Interviewer: How does a binder grip a patch of loops where greasy side chains sit beside charged ones? That is the problem at this site on copper resistance protein C from unclassified Methylothermaceae.

The target sequence is: MRKSLLTGVLILFSQAVWSHAILVEAEPGDNQHLAKPPKQIKLRFDAAIGKRYLALAVIDKDRHRVDAGDASRDFLDPSIVTATLASPLRPGEYLVRYRVQSADGHIVTGRYRFIVGEQP

The starting nanobody is: QVQLQESGGGLVQAGGSLRLSCAASGSLSDDYVRGWYRQAPGKEREFVAGINSDGITKYADSVKGRFTISRDNDTVYLQMNSLKPEDTAVYYCAALDAELRKRPGEFDYWGQGTQVTVSS

Designer: It has to cover the hydrophobic groups while leaving the charges paired or in water. At the start, binder V33, N52, I56 and K58 surround target F75, while binder D31 and D54 form salt bridges with target R73 and K51, respectively. Numbering is sequential along each chain, with no antibody scheme. All structures and binding effects here are predictions, not measurements.

Interviewer: Say we engineer A98F and K102R into CDR3. Gain, loss, or no real change in binding?

Designer: A predicted gain, so this variant becomes the parent, the design that further edits build on. A98 rests against target P78, whereas F98 reaches both L76 and P78. Position 102 has no steady contact before or after. The pose shifts, and binder L96, P104 and G105 lose their contacts. The ring plausibly covers more hydrophobic surface, but this variant cannot separate the two edits.

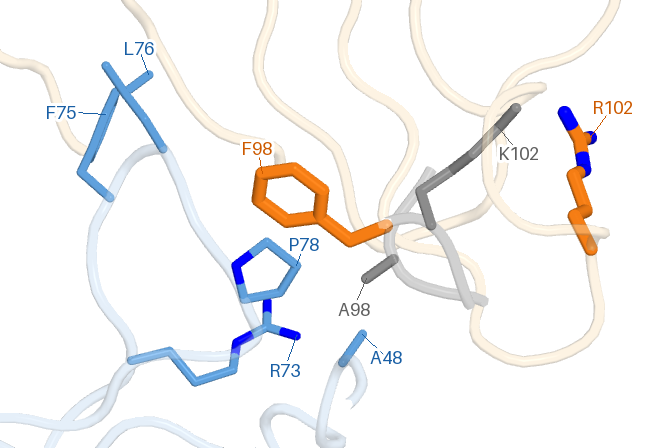
A98F and K102R near target L76 and P78, with old side chains gray, new ones orange and target residues blue. Here and below, any dashes link polar atoms that lie close in one sampled model; some don't hold up in repeat predictions, and the text doesn't count them.

Interviewer: How would D31S with I51Y change the interaction with the target?

Designer: It would weaken it greatly in the prediction. In CDR1, D31 lies against target K51 and pairs with R73; in CDR2, I51 only grazes target F75. The variant has no reliable pose, so the lost charge, the added bulk or both could be responsible.

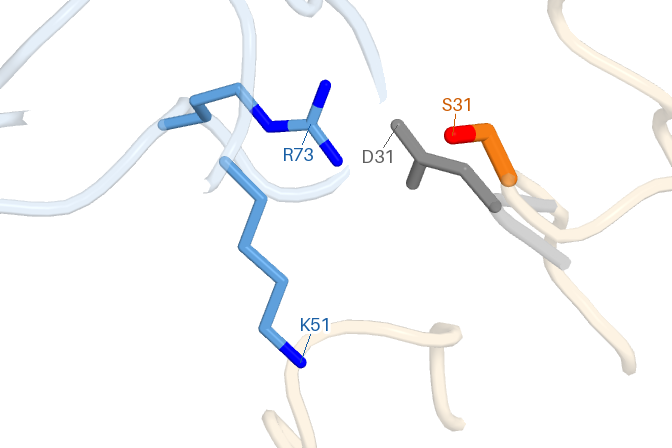
D31S beside target K51 and R73.

Interviewer: How would N52Y change the binder's engagement?

Designer: It sharply weakens predicted engagement. N52, in CDR2, sits against target F75, and with tyrosine there the complex cannot be placed with confidence. The pocket may lack room for another ring.

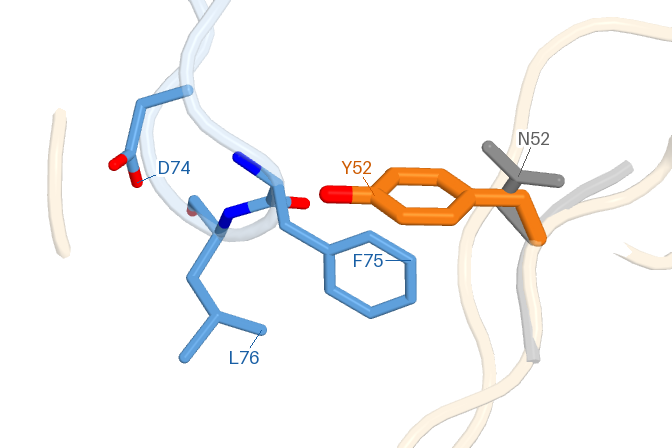
N52Y laid onto the parent's pose, near target D74, F75 and L76.

Interviewer: Predict the outcome of V33I and K58Y on complex formation.

Designer: Complex formation is predicted to be strongly disfavoured. V33 in CDR1 and K58 in CDR2 both press on target F75 in the parent, and the variant finds no dependable arrangement. Both edits add bulk and one removes a charge; crowding is plausible, but neither can be singled out.

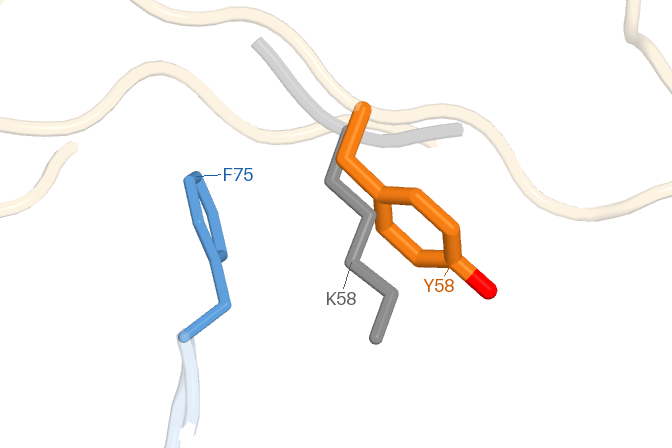
K58Y laid onto the parent's pose, beside target F75.

Interviewer: Evaluate G50E against the parent.

Designer: It is expected to underperform by a wide margin. Binder G50, in CDR2, just brushes target F75, and the variant's pose is uncertain. Glutamate would probably push a charged side chain into a tight, hydrophobic space.

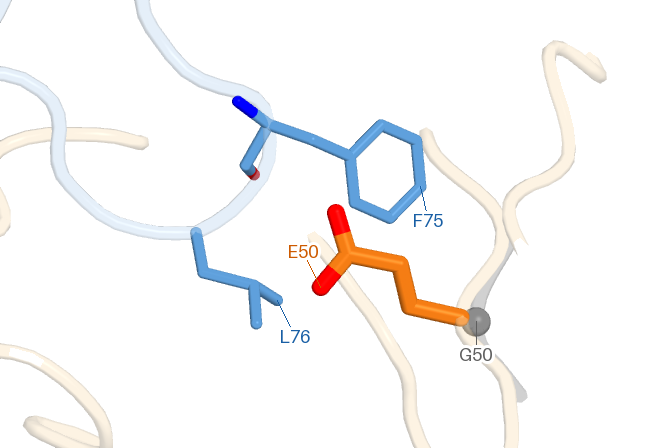
G50E laid onto the parent's pose, near target F75 and L76.

Interviewer: Say we introduce D31T and F98P. Gain, loss, or no real change?

Designer: A large predicted loss, with no trustworthy pose. Threonine cannot reproduce the salt bridge from D31 to target R73. Proline removes the aromatic ring covering target L76 and P78 and constrains the CDR3 backbone. Either edit could be costly.

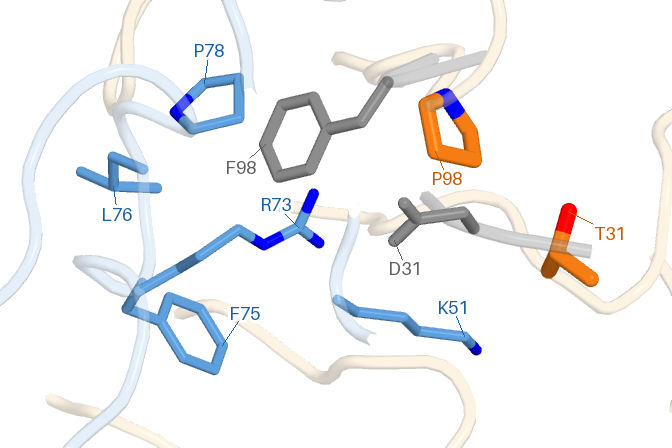
F98P and D31T laid onto the parent's pose, near target K51, R73, L76 and P78.

Interviewer: How would V33F with F98V change the interaction?

Designer: It would be expected to weaken it severely. The parent sets V33 against target F75 and F98 against target L76 and P78; the variant's contacts are unresolved. Swapping the two side chains may overfill one spot and underfill the other, even though overall hydrophobicity is unchanged.

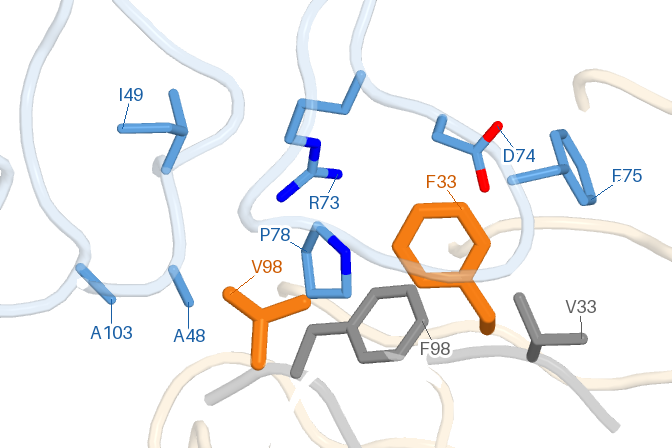
F98V and V33F, with target residues including R73, F75 and P78.

Interviewer: What would D31W and T57H do to engagement?

Designer: They weaken modelled engagement greatly, leaving no convincing pose. Tryptophan replaces the carboxylate that pairs with target R73, while T57, in CDR2, only skims target F75. The lost salt bridge is a natural suspect, though the histidine may contribute.

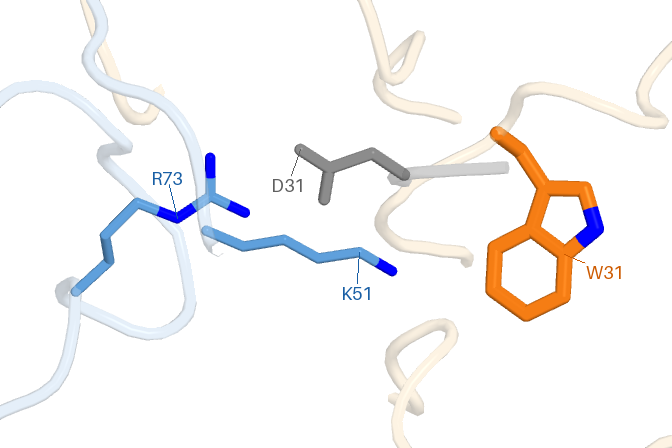
D31W laid onto the parent's pose, beside target K51 and R73.

Interviewer: Predict the effect of L100G on complex formation.

Designer: It is predicted to be favoured, and this variant becomes the parent. L100, in CDR3, leans on target I49 and G50, whereas glycine only brushes target A103. Yet neighbouring binder R101 now settles against target A48 and forms a backbone-to-backbone hydrogen bond with it. Removing the side chain may give the loop the room or flexibility to bring the two main chains together.

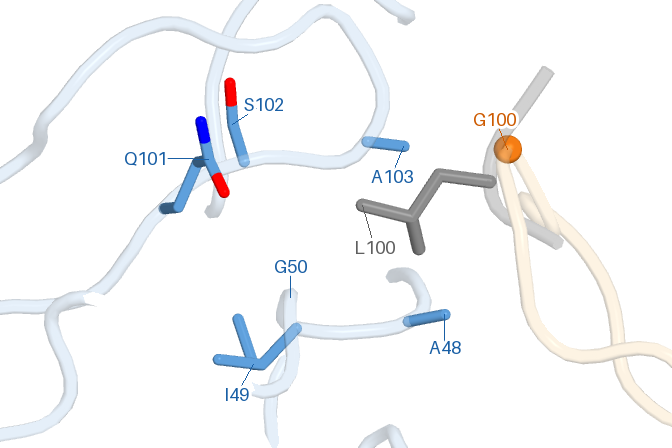
L100G near target A48, I49, G50 and A103.

Interviewer: How does T57Y compare with this parent?

Designer: It probably matches it in predicted binding, so it is not carried forward. Threonine and tyrosine both make only glancing contact with target F75, which suggests the side chain points away from the interface. Binder F47, in the framework, gains a contact with F75 to no clear benefit.

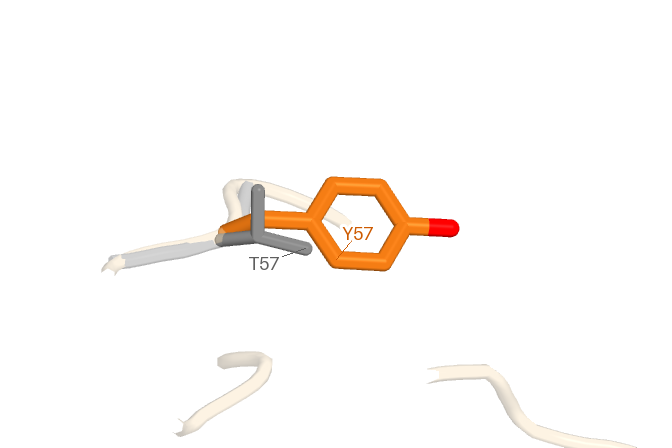
T57Y, with the parent laid onto the variant's pose.

Interviewer: Say we put in D54Y. Gain, loss, or no real change?

Designer: A predicted loss. D54, in CDR2, forms a salt bridge with target K51, which tyrosine hardly reaches. Binder D30 picks up a salt bridge to that lysine, perhaps cushioning the loss without fully repairing it.

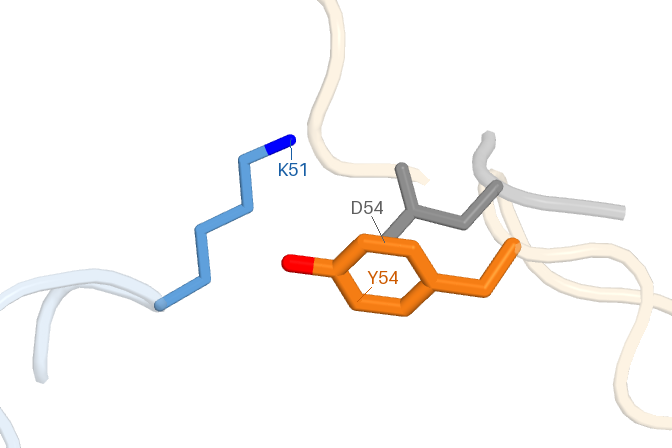
D54Y beside target K51.

Interviewer: How would D31F alone change the interaction?

Designer: It would greatly weaken the predicted interaction. D31 engages target K51 and R73, but phenylalanine holds on to nothing. The pose shifts: binder Y32 meets target D74, F75 and L76, while binder D30 loses its hydrogen bond to target K51, and binder F47 and F98 leave target L76. This single edit suggests that the aspartate helps orient the whole nanobody.

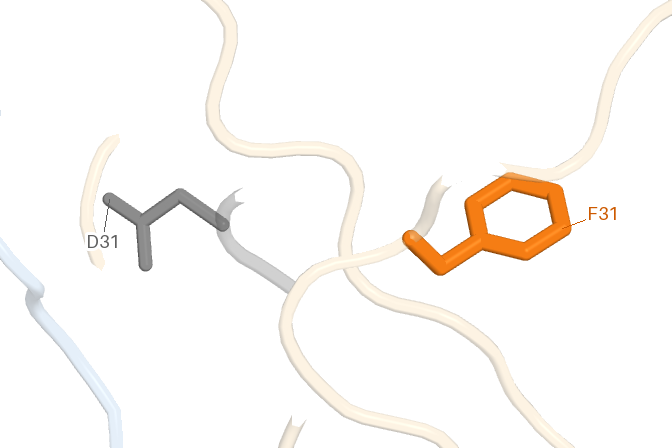
D31F, with the parent laid onto the variant's pose.

Interviewer: And how would D31L change engagement?

Designer: It also weakens computed engagement sharply. Leucine keeps neither of the aspartate's contacts, and binder Y32 again moves onto the target as the pose shifts. Binder D30 and D54 lose their bonds to target K51, and binder F47 leaves target L76. Hydrophobic bulk seems a poor substitute for an acid beside these positive charges.

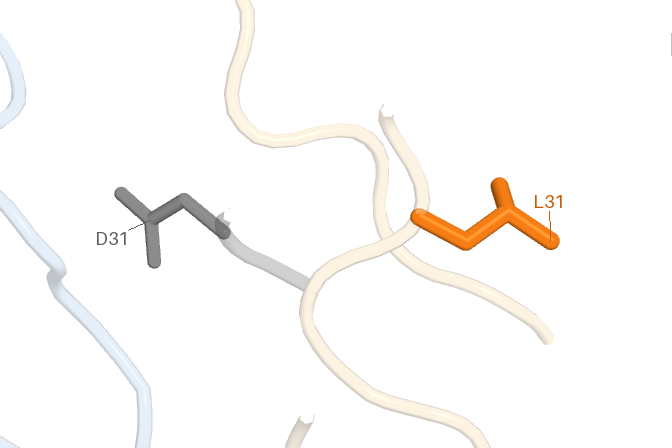
D31L, with the parent laid onto the variant's pose.

Interviewer: Predict the outcome of L96N and R102K on complex formation.

Designer: It is predicted to be strongly disfavoured. Position 96 only grazes target L76 either way. R102 rests on target A47 in this parent, whereas lysine merely brushes target W18. Binder R101 loses its hold on target A48, F98 trades target L76 for R73, and P104 gains target S79. CDR3 appears to reseat itself, and either edit might cause that.

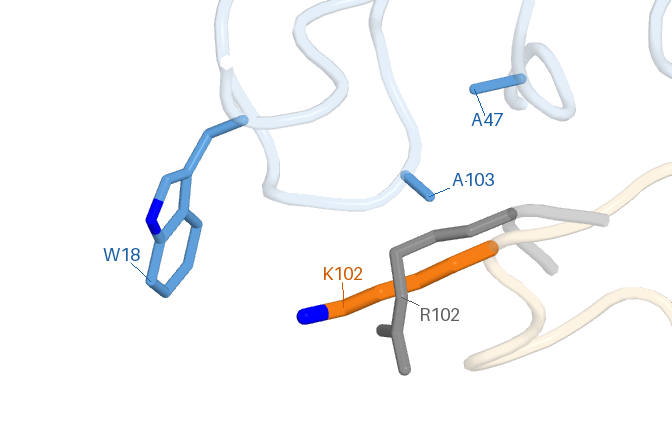
R102K near target W18, A47 and A103.

Interviewer: Evaluate F98Q against the parent.

Designer: It is predicted to underperform badly. Glutamine keeps the contact with target P78 but loses the one with L76, and nothing else changes notably. This isolates position 98, and suggests that a polar amide cannot replace a ring spanning two hydrophobic residues.

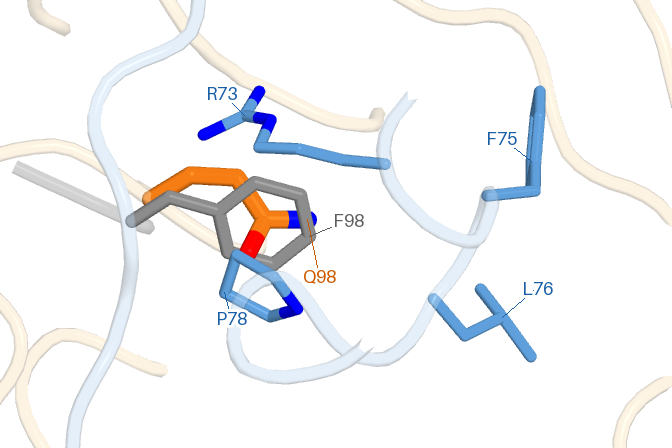
F98Q near target R73, F75, L76 and P78.

Interviewer: Say we engineer in I51L. Gain, loss, or no real change?

Designer: No real change is predicted, and the parent stays. Both isomers scarcely meet target F75, so their branching probably matters little to the interface.

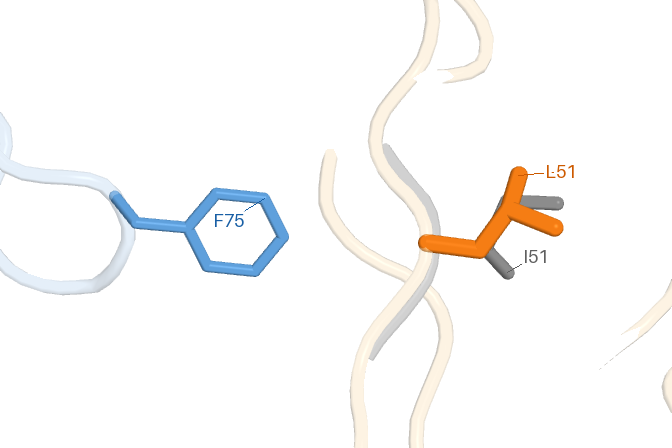
I51L beside target F75.

Interviewer: How would F98G with G100L change the interaction?

Designer: It would be expected to weaken it greatly. G98 gives up target L76 and P78 for faint contact with A48 and A103, and the restored L100 finds no steady partner. The pose shifts, and binder L96, G105 and F107 recover their starting contacts, but R101 lets go of target A48. Both edits disturb features of the parent's CDR3, so the cost cannot be divided between them.

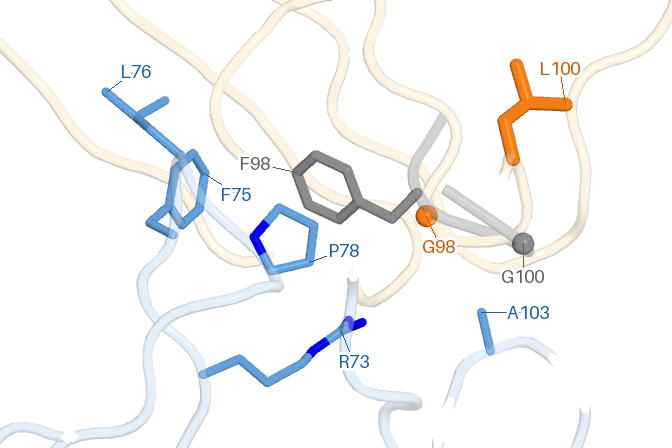
F98G and G100L near target L76, P78 and A103.

Interviewer: How would I51T change engagement?

Designer: It leaves predicted engagement about the same and is not kept. Threonine, like isoleucine, sits at the fringe of target F75, where a smaller, more polar side chain apparently costs little.

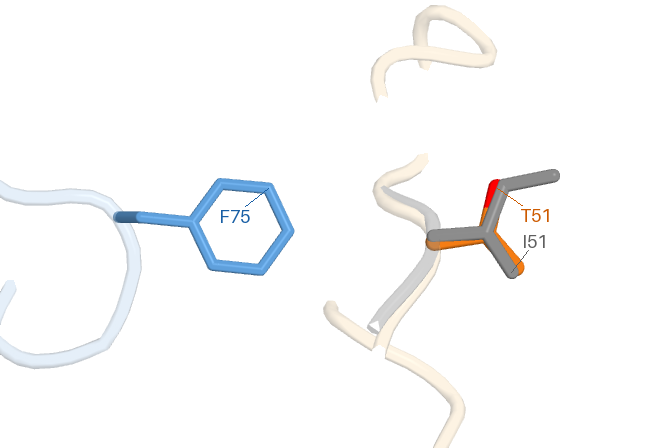
I51T beside target F75.

Interviewer: Predict the outcome of G50Y on complex formation.

Designer: It is predicted to be strongly disfavoured. Binder G50 makes only slight contact with target F75, but with tyrosine no reliable pose emerges. Since glutamate fares similarly, lack of space is a likelier common cause than charge. A residue can matter by leaving room.

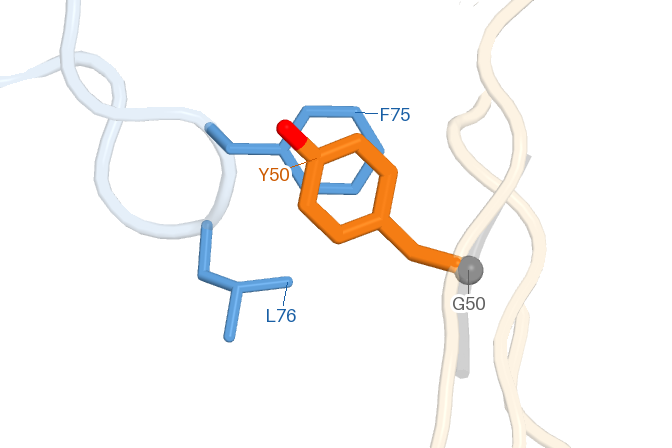
G50Y laid onto the parent's pose, near target F75 and L76.

Interviewer: Which design comes out best overall?

Designer: The one carrying A98F, L100G and K102R. It is predicted to bind far better than the start, and its interface is modelled with confidence.

Its sequence is: QVQLQESGGGLVQAGGSLRLSCAASGSLSDDYVRGWYRQAPGKEREFVAGINSDGITKYADSVKGRFTISRDNDTVYLQMNSLKPEDTAVYYCAALDFEGRRRPGEFDYWGQGTQVTVSS

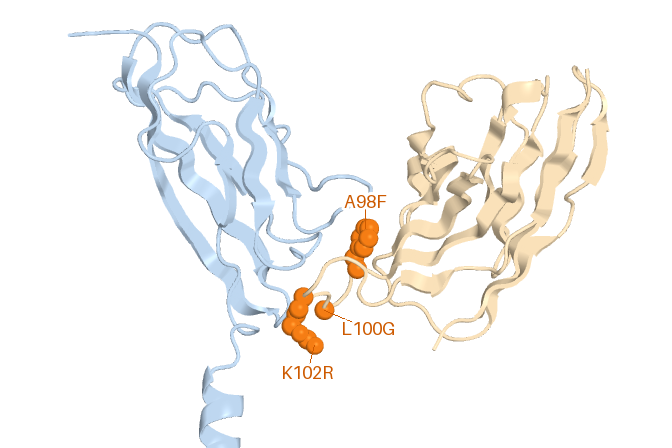
The final complex, with the target pale blue, the binder pale orange and side chains that differ from the start as orange spheres.

Interviewer: So what does this target want from a binder?

Designer: The predictions favour acids facing its positive charges: above all binder D31 against target R73, and also D54 against target K51, with D30 pairing with target R52 in the final design. They favour a snug pocket for target F75, lined by binder V33, N52, I56 and K58, with glycine at 50. Target L76 and P78 suit an aromatic ring at binder 98, with F47 also covering L76. Glycine at binder 100 appears to let R101 bond to the backbone of target A48, while binder R102 rests on target A47.

They disfavour replacing the acids at binder 31 and 54 with neutral residues, adding bulk around the pocket, or giving up the ring at 98. Leucine or threonine at 51 and tyrosine at 57 are tolerated, but bring no predicted gain.